A tryptophan in a helix marks this site on a cyclophilin-like domain-containing protein from Pseudomonadota. The site also takes in strands bearing aromatic rings and a glutamate, loops rich in hydroxyl groups, and a pair of arginines. Our binder is an antibody Fv. Nothing here comes from measurement: every structure and every outcome is predicted.

The target sequence: MKILFSFADQSFTATMDDTPSSRDLWDMLPLDLTAQDFSTNEKIATLPRKLSEEGAGPFTNPQPGDLCTYTPWGNLALFHAPYSYSPDLIRLGRLDGGVDPLRVRGTYPLHVSRLP

The starting binder: VH: EVQLQESGPSLVKPSQTLSLTCSVTGDSVTRNDWSWIRKFPGNKLEYMGYIDYRGFTNYHPSLKSRISITRDTSKNQYYLQLNSVTTEDTATYYCASGLLEVWGAGTTVTVSS VL: DIVLTQSPATLSVTPGDSVSLSCRASQSVEEDLHWYQQKSHESPRLLIKYADELESGIPSRFSGSGSGTDFTLSINSVETEDFGMYFCQQTFNNSITFGGGTKLEIK

Predicted complex (target, then binder):
């Protein structure tokens, strides 16, 4: 599964893990969200609802470029710098082309779609 | 309006643990990142680390073996512990919000026998 | 570690002068460079974020420029309340360090 993100003048893709949470996001696409900067290490975008937590568990090796959902707020979290594992994060996949698109600061409309 | 106030001892003996509290009003410790910074004699600033909105920490590599930043969401406070202090840890300690937009007044800690 | 080198260490000026303070990074920090002022007996105050974004409430005589490794804080027509310490800080890739500071003092 691959998904396409578009905001501002940036376009980039992510490869999704094959998990119930990732499938739940896939099944909601396309989405029109709002991407905004949060902290020093991520972009966030609020989802219209929380994703399935079925079968979710700890993951290892958190890295820049991970695509997660933060369950207490129900948002996508796209990390562009080092971050720590949290039991409140579910990793959904990874960005394919590195993190540079995420470093464009600002609040923008975000379009998320399936990539055939 | 977000306000931060440091509290703790002004004097700590070498080899002991320095423990400071930052009391936060006007925001929740769960809705922002929260930092500790110190200023040495001679006007040098050092960024010590932060606890993020999820409760996870990022520390300056030079302090990683002896620093701990924690929070208590019910008291809306976050804390600094610095183990095994020496006279070189004598500084004014500040807590600060997010991208360091709001700073506490600072508290001076002397490490001396 | 990304080292920030500020120059000059001390800058002596007369009120009304325009000045520039330099911050040089040991490697590119893109635009993730911020400027702070600290006056005697006060906490640091954020002036400029992301190289050139003036923080709300900061007088327009302050401005920032640069990207990559070379950054400048400019003060157009220094006022008596501007004397004190100035620090740059980088936050690139969640690595956070301060420069050594520049003291702006009355001539």
């Amino acid at each position: 599964m691959k998904i396409l993100f578009s905001f501002a003048d940036q376009s980039f893709t992510a490869t999704m893990d094959d998990t119930p949470s990732s499938r739940d996001l896939w099944d909601m696409l396309p989405l029109d969200l709002t991407a905004q900067d949060f902290s020093t290490n991520e972009k966030i975008a609020t989802l219209p609802r929380k994703l399935s937590e079925e079968g979710a568990g700890p993951f290892t090796n958190p890295q820049p470029g991970d695509l997660c959902t933060y369950t207490p707020w129900g948002n996508l979290a796209l990390f562009h710098a080092p971050y720590s594992y949290s039991p409140d994060l579910i990793r959904l996949g990874r960005l394919d082309g590195g993190v540079d698109p995420l470093r464009v600061r600002g609040t923008y409309p975000l379009h998320v779609s399936r990539l055939p | 309006e977000v306000q931060l106030q440091e509290s703790g001892p002004s004097l700590v003996k070498p080899s002991q643990t320095l423990s400071l509290t930052c009391s936060v009003t006007g925001d929740s410790v769960t809705r922002n990142d929260w930092s500790w910074i110190r200023k040495f004699p001679g006007n040098k600033l050092e960024y010590m680390g932060y606890i993020d909105y999820r409760g996870f920490t990022n520390y300056h590599p030079s302090l990683k073996s002896r620093i701990s930043i924690t929070r208590d969401t019910s008291k809306n406070q976050y804390y600094l512990q610095l183990n095994s202090v020496t006279t070189e840890d004598t500084a004014t300690y500040y807590c600060a919000s997010g991208l360091l937009e709001v700073w506490g007044a600072g508290t001076t800690v002397t490490v001396s026998s | 570690d990304i080292v920030l080198t500020q120059s000059p260490a001390t800058l002596s000026v007369t009120p009304g002068d325009s000045v520039s303070l330099s911050c040089r990074a040991s490697q590119s920090v893109e635009e993730d460079l911020h400027w702070y002022q600290q006056k005697s007996h006060e906490s640091p105050r954020l002036l400029i974020k992301y190289a050139d974004e003036l923080e709300s409430g900061i007088p327009s005589r302050f401005s920032g420029s640069g990207s990559g490794t070379d950054f400048t804080l400019s003060i157009n027509s220094v006022e008596t309340e501007d004397f004190g310490m100035y620090f740059c800080q980088q936050t690139f890739n969640n690595s956070i360090t301060f420069g050594g500071g520049t003291k702006l003092e009355i001539k």

Binder residues are marked HC or LC for the heavy or light chain, and are numbered sequentially along each chain rather than by an antibody scheme. Unmarked residues belong to the target. At the outset, HC Y53 lies against that tryptophan, W73, while the light chain faces R103 and R105. Each variant is built on the template, meaning the best design so far.

## LC T91D and LC I96F

Compared with the starting template, does a variant with LC T91D and LC I96F show improved binding? Yes, predicted binding improves, and both substitutions carry forward.

Neither original CDR-L3 residue keeps a steady hold on the target. Now LC F96 rests against T40, and LC D91 grazes it. The larger ring plausibly fills space that isoleucine leaves empty, but the substitutions arrive together, so neither can claim the gain.

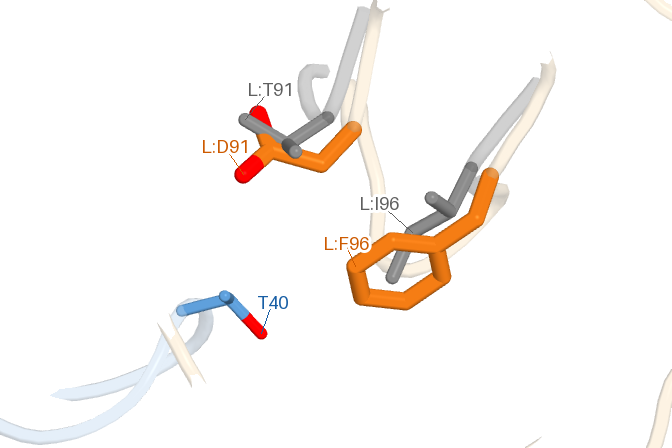
LC I96F and LC T91D beside T40, with old side chains in gray, new ones in orange and target residues in blue. Throughout, dashed lines are the polar contacts of just the one model drawn; a bond that most other predictions lack is treated as absent in the text.

## HC R54E and LC Y50I

Do HC R54E and LC Y50I give the target a stronger partner? No, a far weaker one is predicted, and the template stays.

In the template, HC R54 in CDR-H2 lies along Y70 and L89 and hydrogen-bonds to the S84 backbone, while LC Y50 in CDR-L2 leans on R105. The variant cannot be placed reliably on the target, so we can only suspect the reversed charge, the missing ring, or both.

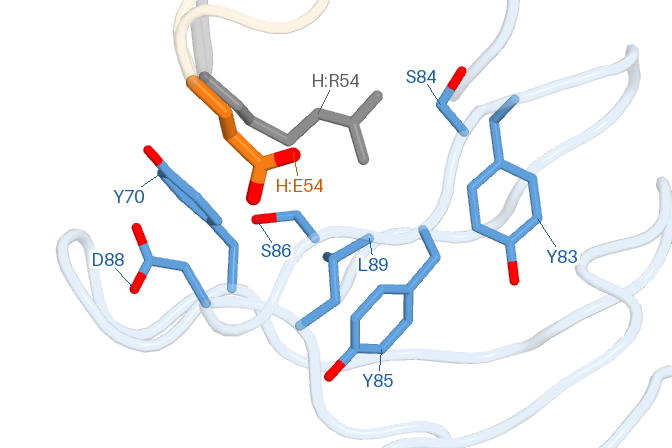
HC R54E near Y70, S84 and L89, with the variant laid onto the earlier design's pose.

## HC F56S

After HC F56S, does the binder attach better than before? Yes, it is predicted to attach better, and this becomes the template.

The CDR-H2 phenylalanine rests on S86, whereas serine hydrogen-bonds to the backbone of Y85. Elsewhere, HC R54 gains a salt bridge with E42, and LC D91 settles against T40. A small polar group seems to suit this loop's exposed backbone better than a bulky ring.

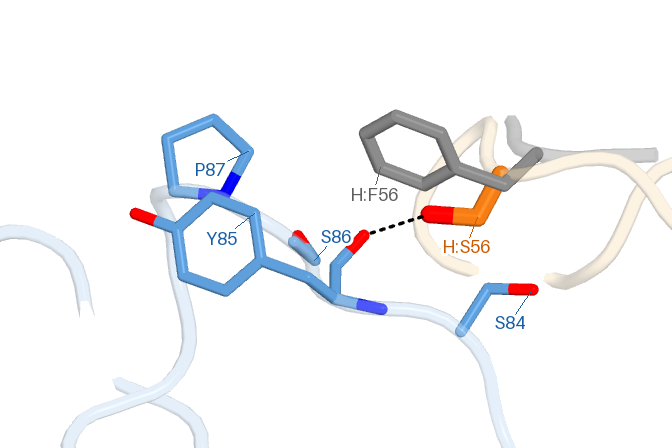
HC F56S beside S84, Y85, S86 and P87.

## LC D91S

Can you tell whether LC D91S improves binding over the template? No improvement appears: predicted binding is on a par, and we keep aspartate.

Aspartate sits against T40, which serine only brushes. Apparently neither the charge nor the closer contact matters much in this setting.

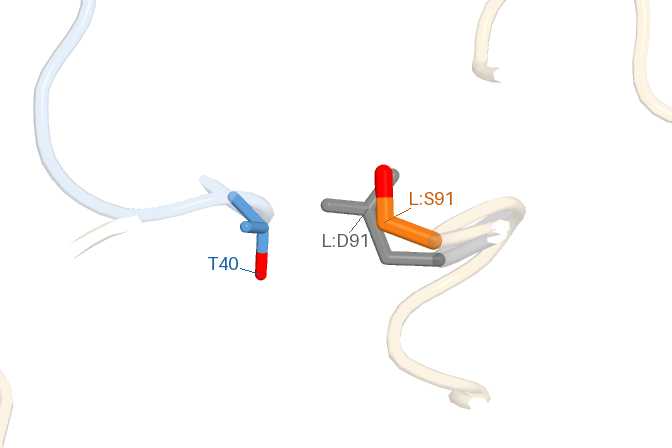
LC D91S next to T40.

## LC Y50W and LC N93V

Would LC Y50W with LC N93V make a stronger partner? No, the modelled partner is weaker, and both are dropped.

Tryptophan lies against R105 just as tyrosine does, so the larger ring finds no new neighbour. In CDR-L3, asparagine fits against P82, whereas valine only skims A81, P82 and R103. That looser fit may be the cost, although the extra bulk at LC 50 could also contribute.

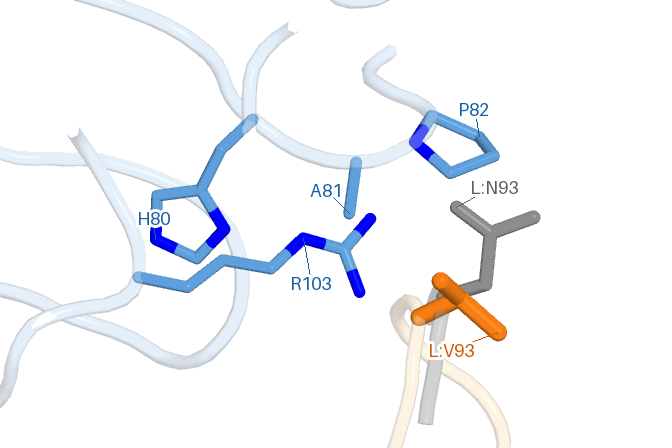
LC N93V among H80, A81, P82 and R103.

## HC E101D

Does HC E101D help the binder attach? Yes, computed attachment is better, and the substitution joins the template.

This CDR-H3 side chain keeps its negative charge and becomes one carbon shorter. Neither version contacts the target steadily, so the contacts do not explain the gain.

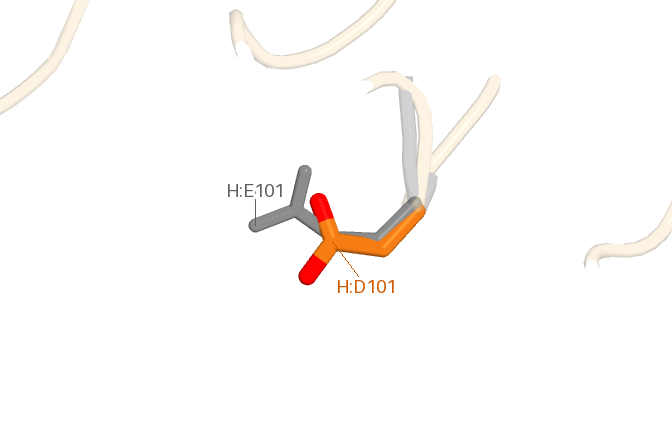
HC E101D, with no target residue close enough to be drawn.

## LC N94D

Set beside the template, does the LC N94D variant bind better? No, its expected binding is level, so asparagine stays.

In CDR-L3, asparagine hydrogen-bonds to T40 and the P82 backbone. Aspartate has a similar shape but lacks the amide donor, and simply rests against P82. Those hydrogen bonds may be worth little overall, perhaps because water can satisfy the same groups.

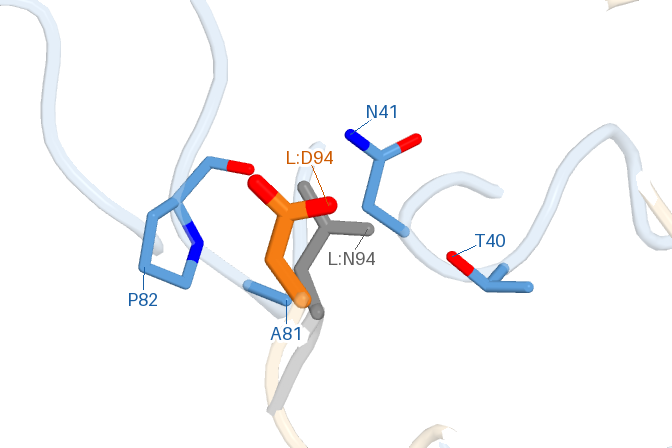
LC N94D beside T40, N41, A81 and P82.

## LC E31D

Does the target get a stronger partner from LC E31D? No, an equivalent one is predicted, and the template is unchanged.

The CDR-L1 glutamate hardly meets R105, while aspartate forms a salt bridge with it. Pairing charges means stripping water from them, and that cost may cancel the attraction here.

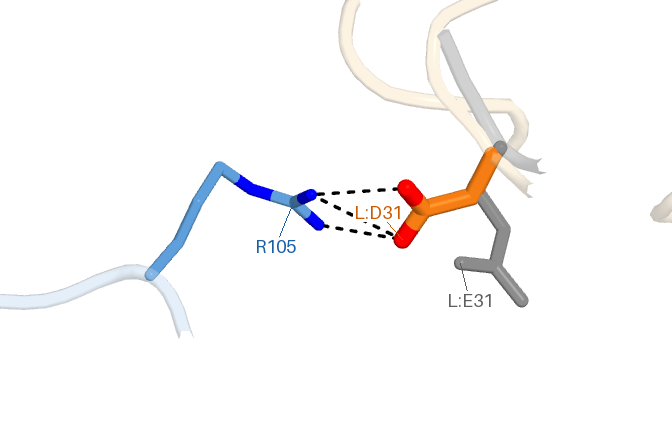
LC E31D next to R105.

## LC E30L

Would you say the binder attaches better after LC E30L? No, it is modelled to attach about as before, and the variant is set aside.

In CDR-L1, a salt bridge to R103 gives way to a glancing leucine contact. LC D32 also loses its bridge to R103, while LC E31 gains one to R105. The neighbouring acids seem able to rearrange with little net effect.

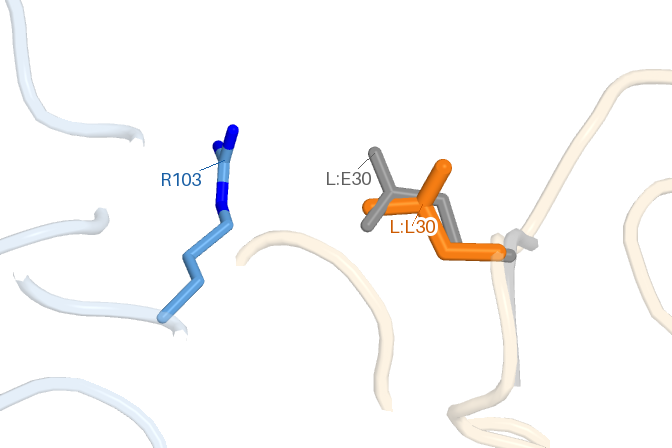
LC E30L next to R103.

## HC D52N, LC E30L and LC N94D

Does binding improve when HC D52N, LC E30L and LC N94D come together? Yes, predicted binding improves greatly, and all three enter the template.

In CDR-H2, HC D52 has no steady target contact, and its neutral replacement just reaches S84. LC L30 lies against R103 in place of the salt bridge, and LC D94 trades asparagine's hydrogen bonds for faint contact with T40 and P82. Elsewhere, HC R54 gains a hydrogen bond to S86 and HC L99 meets S39, while the HC T57 backbone loses its bond to S84.

Each light-chain substitution makes little difference alone, so the gain seems to need HC D52N or the combination. Removing a negative charge near HC R54 might free that arginine to engage the target.

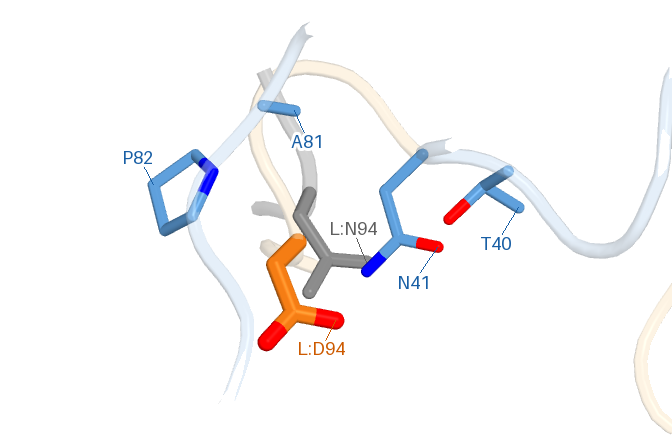
LC N94D, one of this variant's substitutions, with T40, N41, A81 and P82.

## HC R31F, LC E53Q and LC D91S

Is a variant with HC R31F, LC E53Q and LC D91S a stronger partner? No, it is computed to be much weaker, and we discard it.

In CDR-H1, phenylalanine leans on W73, where arginine only brushes F38 and W73. But glutamine gives up the CDR-L2 salt bridge to R105, and serine loosens the contact with T40. Although LC D32 picks up a bridge to R105, HC R54 loses its S86 bond and HC L99 leaves S39. Since LC D91S is tolerated earlier, suspicion falls on the other two, without separating them.

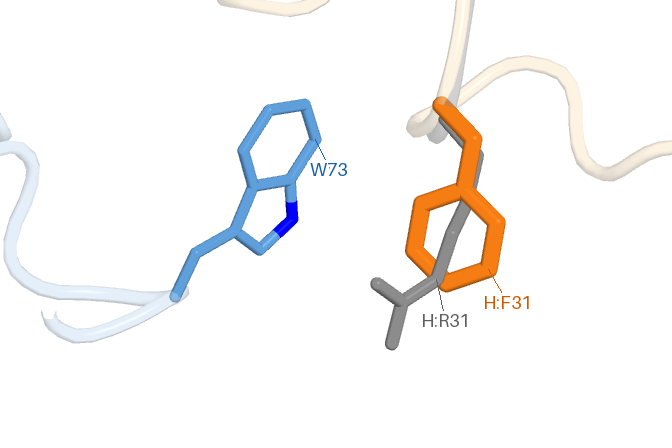
HC R31F beside W73.

## HC Y53L

With HC Y53L, does the binder hold on better? No, it is predicted to attach far less well, so tyrosine stays.

This CDR-H2 tyrosine nestles among F38, E42, Y70 and W73 and hydrogen-bonds to E42. Leucine still meets the aromatic residues but loses E42, and HC R54 gives up bonds to S86 and the S84 backbone while gaining contact with F79. The pocket appears to want a flat ring with a polar tip, beyond mere hydrophobic bulk.

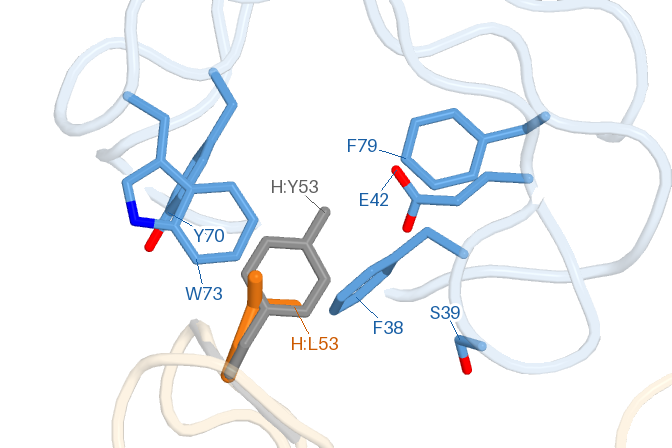
HC Y53L among F38, E42, Y70 and W73.

## HC D33M

Does HC D33M improve on the template's binding? No, modelled binding declines sharply, and aspartate is retained.

The CDR-H1 aspartate hydrogen-bonds to S39, while methionine lies against T40 instead. HC L99 loses S39 too, and HC R54 again meets F79 while losing bonds to S86 and the S84 backbone. A long nonpolar chain probably both removes a useful acceptor and disturbs its neighbours.

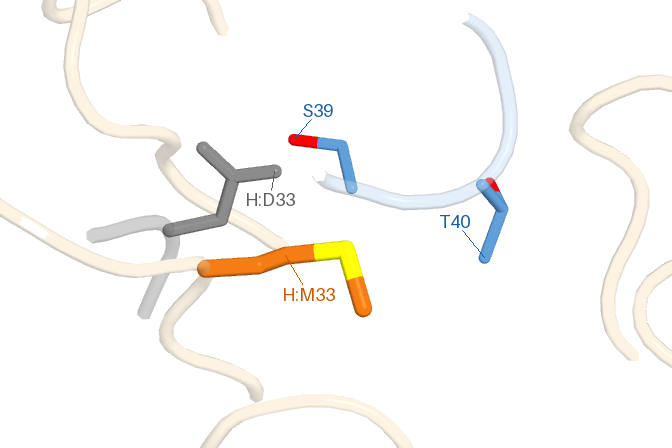
HC D33M beside S39 and T40.

## HC R54N

Might HC R54N offer the target a stronger partner? No, the prediction is a far weaker one, and the template stands.

Arginine here forms a salt bridge with E42, lies along Y70, S86 and L89, and hydrogen-bonds to S84 and S86. Asparagine keeps contact with Y70 and S86, bonding to the latter through its own backbone, but loses E42, S84 and L89. HC L99 also leaves S39, and new contacts from HC R31 to W73 and HC D33 to S39 do not compensate. Reach and positive charge are the likely missing ingredients.

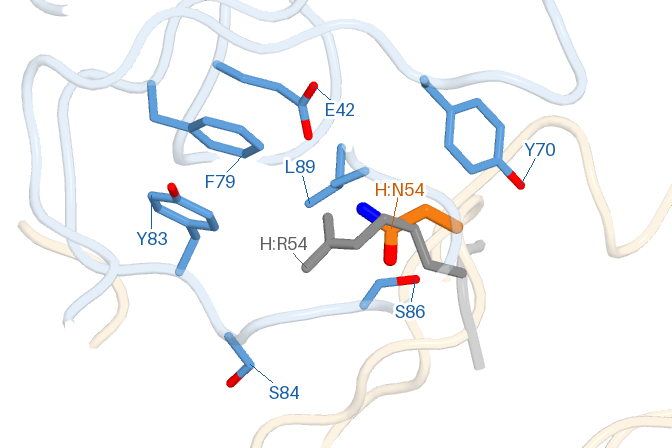
HC R54N among E42, Y70, S84, S86 and L89.

## HC R54S

And after HC R54S, is attachment any better? No, the binder is expected to attach much less well, and we keep arginine.

Of the arginine's whole network, serine retains only the contact with Y70. Like asparagine, it can form hydrogen bonds, but it seems too short to link E42 with the serine-bearing loop, and it offers no charge.

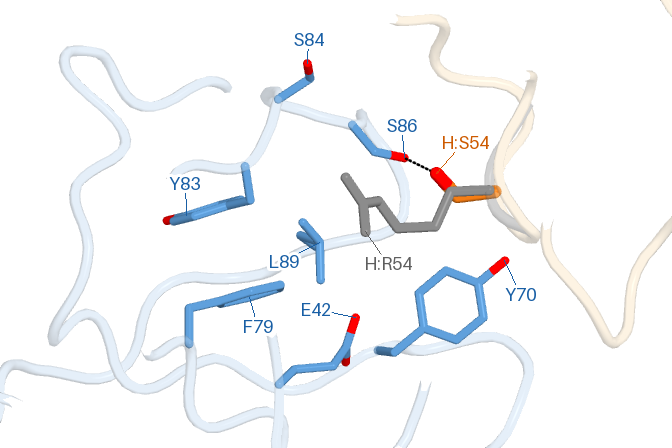
HC R54S with E42, Y70, S84, S86 and L89.

## LC L30E and LC D94N

Is binding improved by restoring the original residues with LC L30E and LC D94N? No, predicted binding declines, and neither reversal is kept.

Asparagine recovers its hydrogen bonds to T40 and the P82 backbone, where aspartate makes only light contact. Yet glutamate merely grazes R103, against which leucine rests, and HC R54 loses its S86 bond. Because HC N52 remains, the light-chain pair evidently contributes in its company, although each substitution is neutral alone in the earlier template.

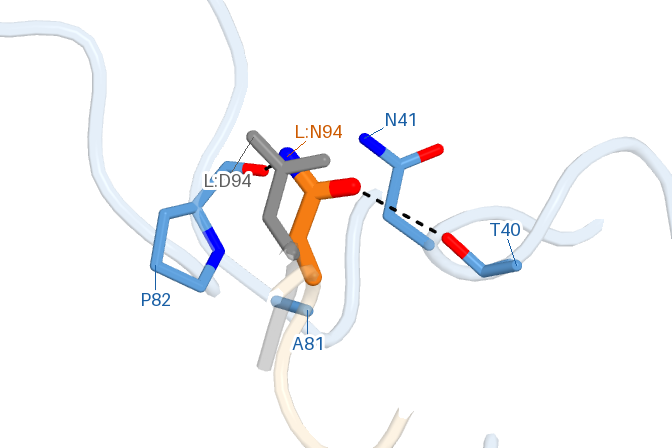
LC D94N beside T40, N41, A81 and P82.

## HC D33L, LC D91V and LC D94Y

Do HC D33L, LC D91V and LC D94Y add up to a stronger partner? No, the computed partner is far weaker, and none carries forward.

The template's aspartates respectively bond to S39, rest on T40, and skim T40 and P82. No trustworthy binding position emerges for their more hydrophobic replacements. Losing the S39 bond would fit what we see with HC D33M, but the blame cannot be divided.

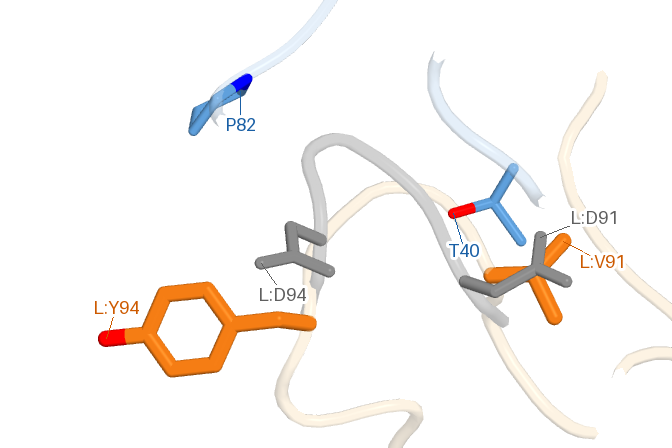
LC D94Y and LC D91V near T40 and P82, with the variant laid onto the earlier design's pose.

## LC D94W

Does the binder attach better once it carries LC D94W? No, predicted attachment is far poorer, and aspartate remains.

Tryptophan presses on P82, whereas aspartate only brushes T40 and P82. HC R31 gains contact with W73, but HC R54 loses its hydrogen bond to S86. The large ring may shift the binder's seating at a spot that accommodates the smaller asparagine and aspartate.

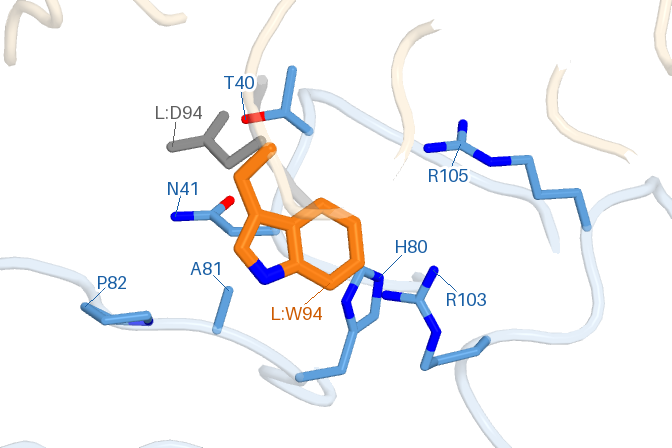
LC D94W near T40, P82, R103 and R105, with the old binder laid onto the new pose.

## What does this target want?

The best design is the template formed when HC D52N, LC E30L and LC N94D join LC T91D, LC I96F, HC F56S and HC E101D. It is predicted to bind far better than the start, with a confidently modelled interface.

Its sequence: VH: EVQLQESGPSLVKPSQTLSLTCSVTGDSVTRNDWSWIRKFPGNKLEYMGYINYRGSTNYHPSLKSRISITRDTSKNQYYLQLNSVTTEDTATYYCASGLLDVWGAGTTVTVSS VL: DIVLTQSPATLSVTPGDSVSLSCRASQSVLEDLHWYQQKSHESPRLLIKYADELESGIPSRFSGSGSGTDFTLSINSVETEDFGMYFCQQDFNDSFTFGGGTKLEIK

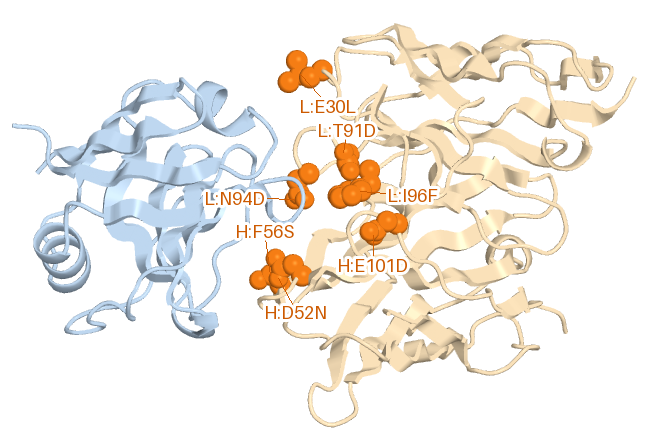
The whole final complex, with the target in pale blue, the binder in pale orange and side chains that differ from the start as orange spheres.

The predictions favor a heavy-chain core of tyrosine at HC 53 for the aromatic pocket and E42, a long, positive arginine at HC 54 to link E42 with S84 and S86, and a short acceptor, aspartate, at HC 33 for S39. Around it they favor a small polar serine at HC 56 and, for reasons the contacts leave open, aspartate at HC 101, while HC L99 rests on S39.

On the light chain, the favored design sets LC F96 and LC D91 against T40, LC N93 against P82, and LC Y50 and LC E53 against R105, though most of these are never varied alone. Leucine at LC 30 against R103, compact aspartate at LC 94 and neutral asparagine at HC 52 are best taken as a set.

The predictions argue against shortening HC R54, trading HC Y53 for an aliphatic chain, making HC 33 hydrophobic or putting a large ring at LC 94. Nor do they reliably reward extra salt bridges from CDR-L1 to the target's arginines.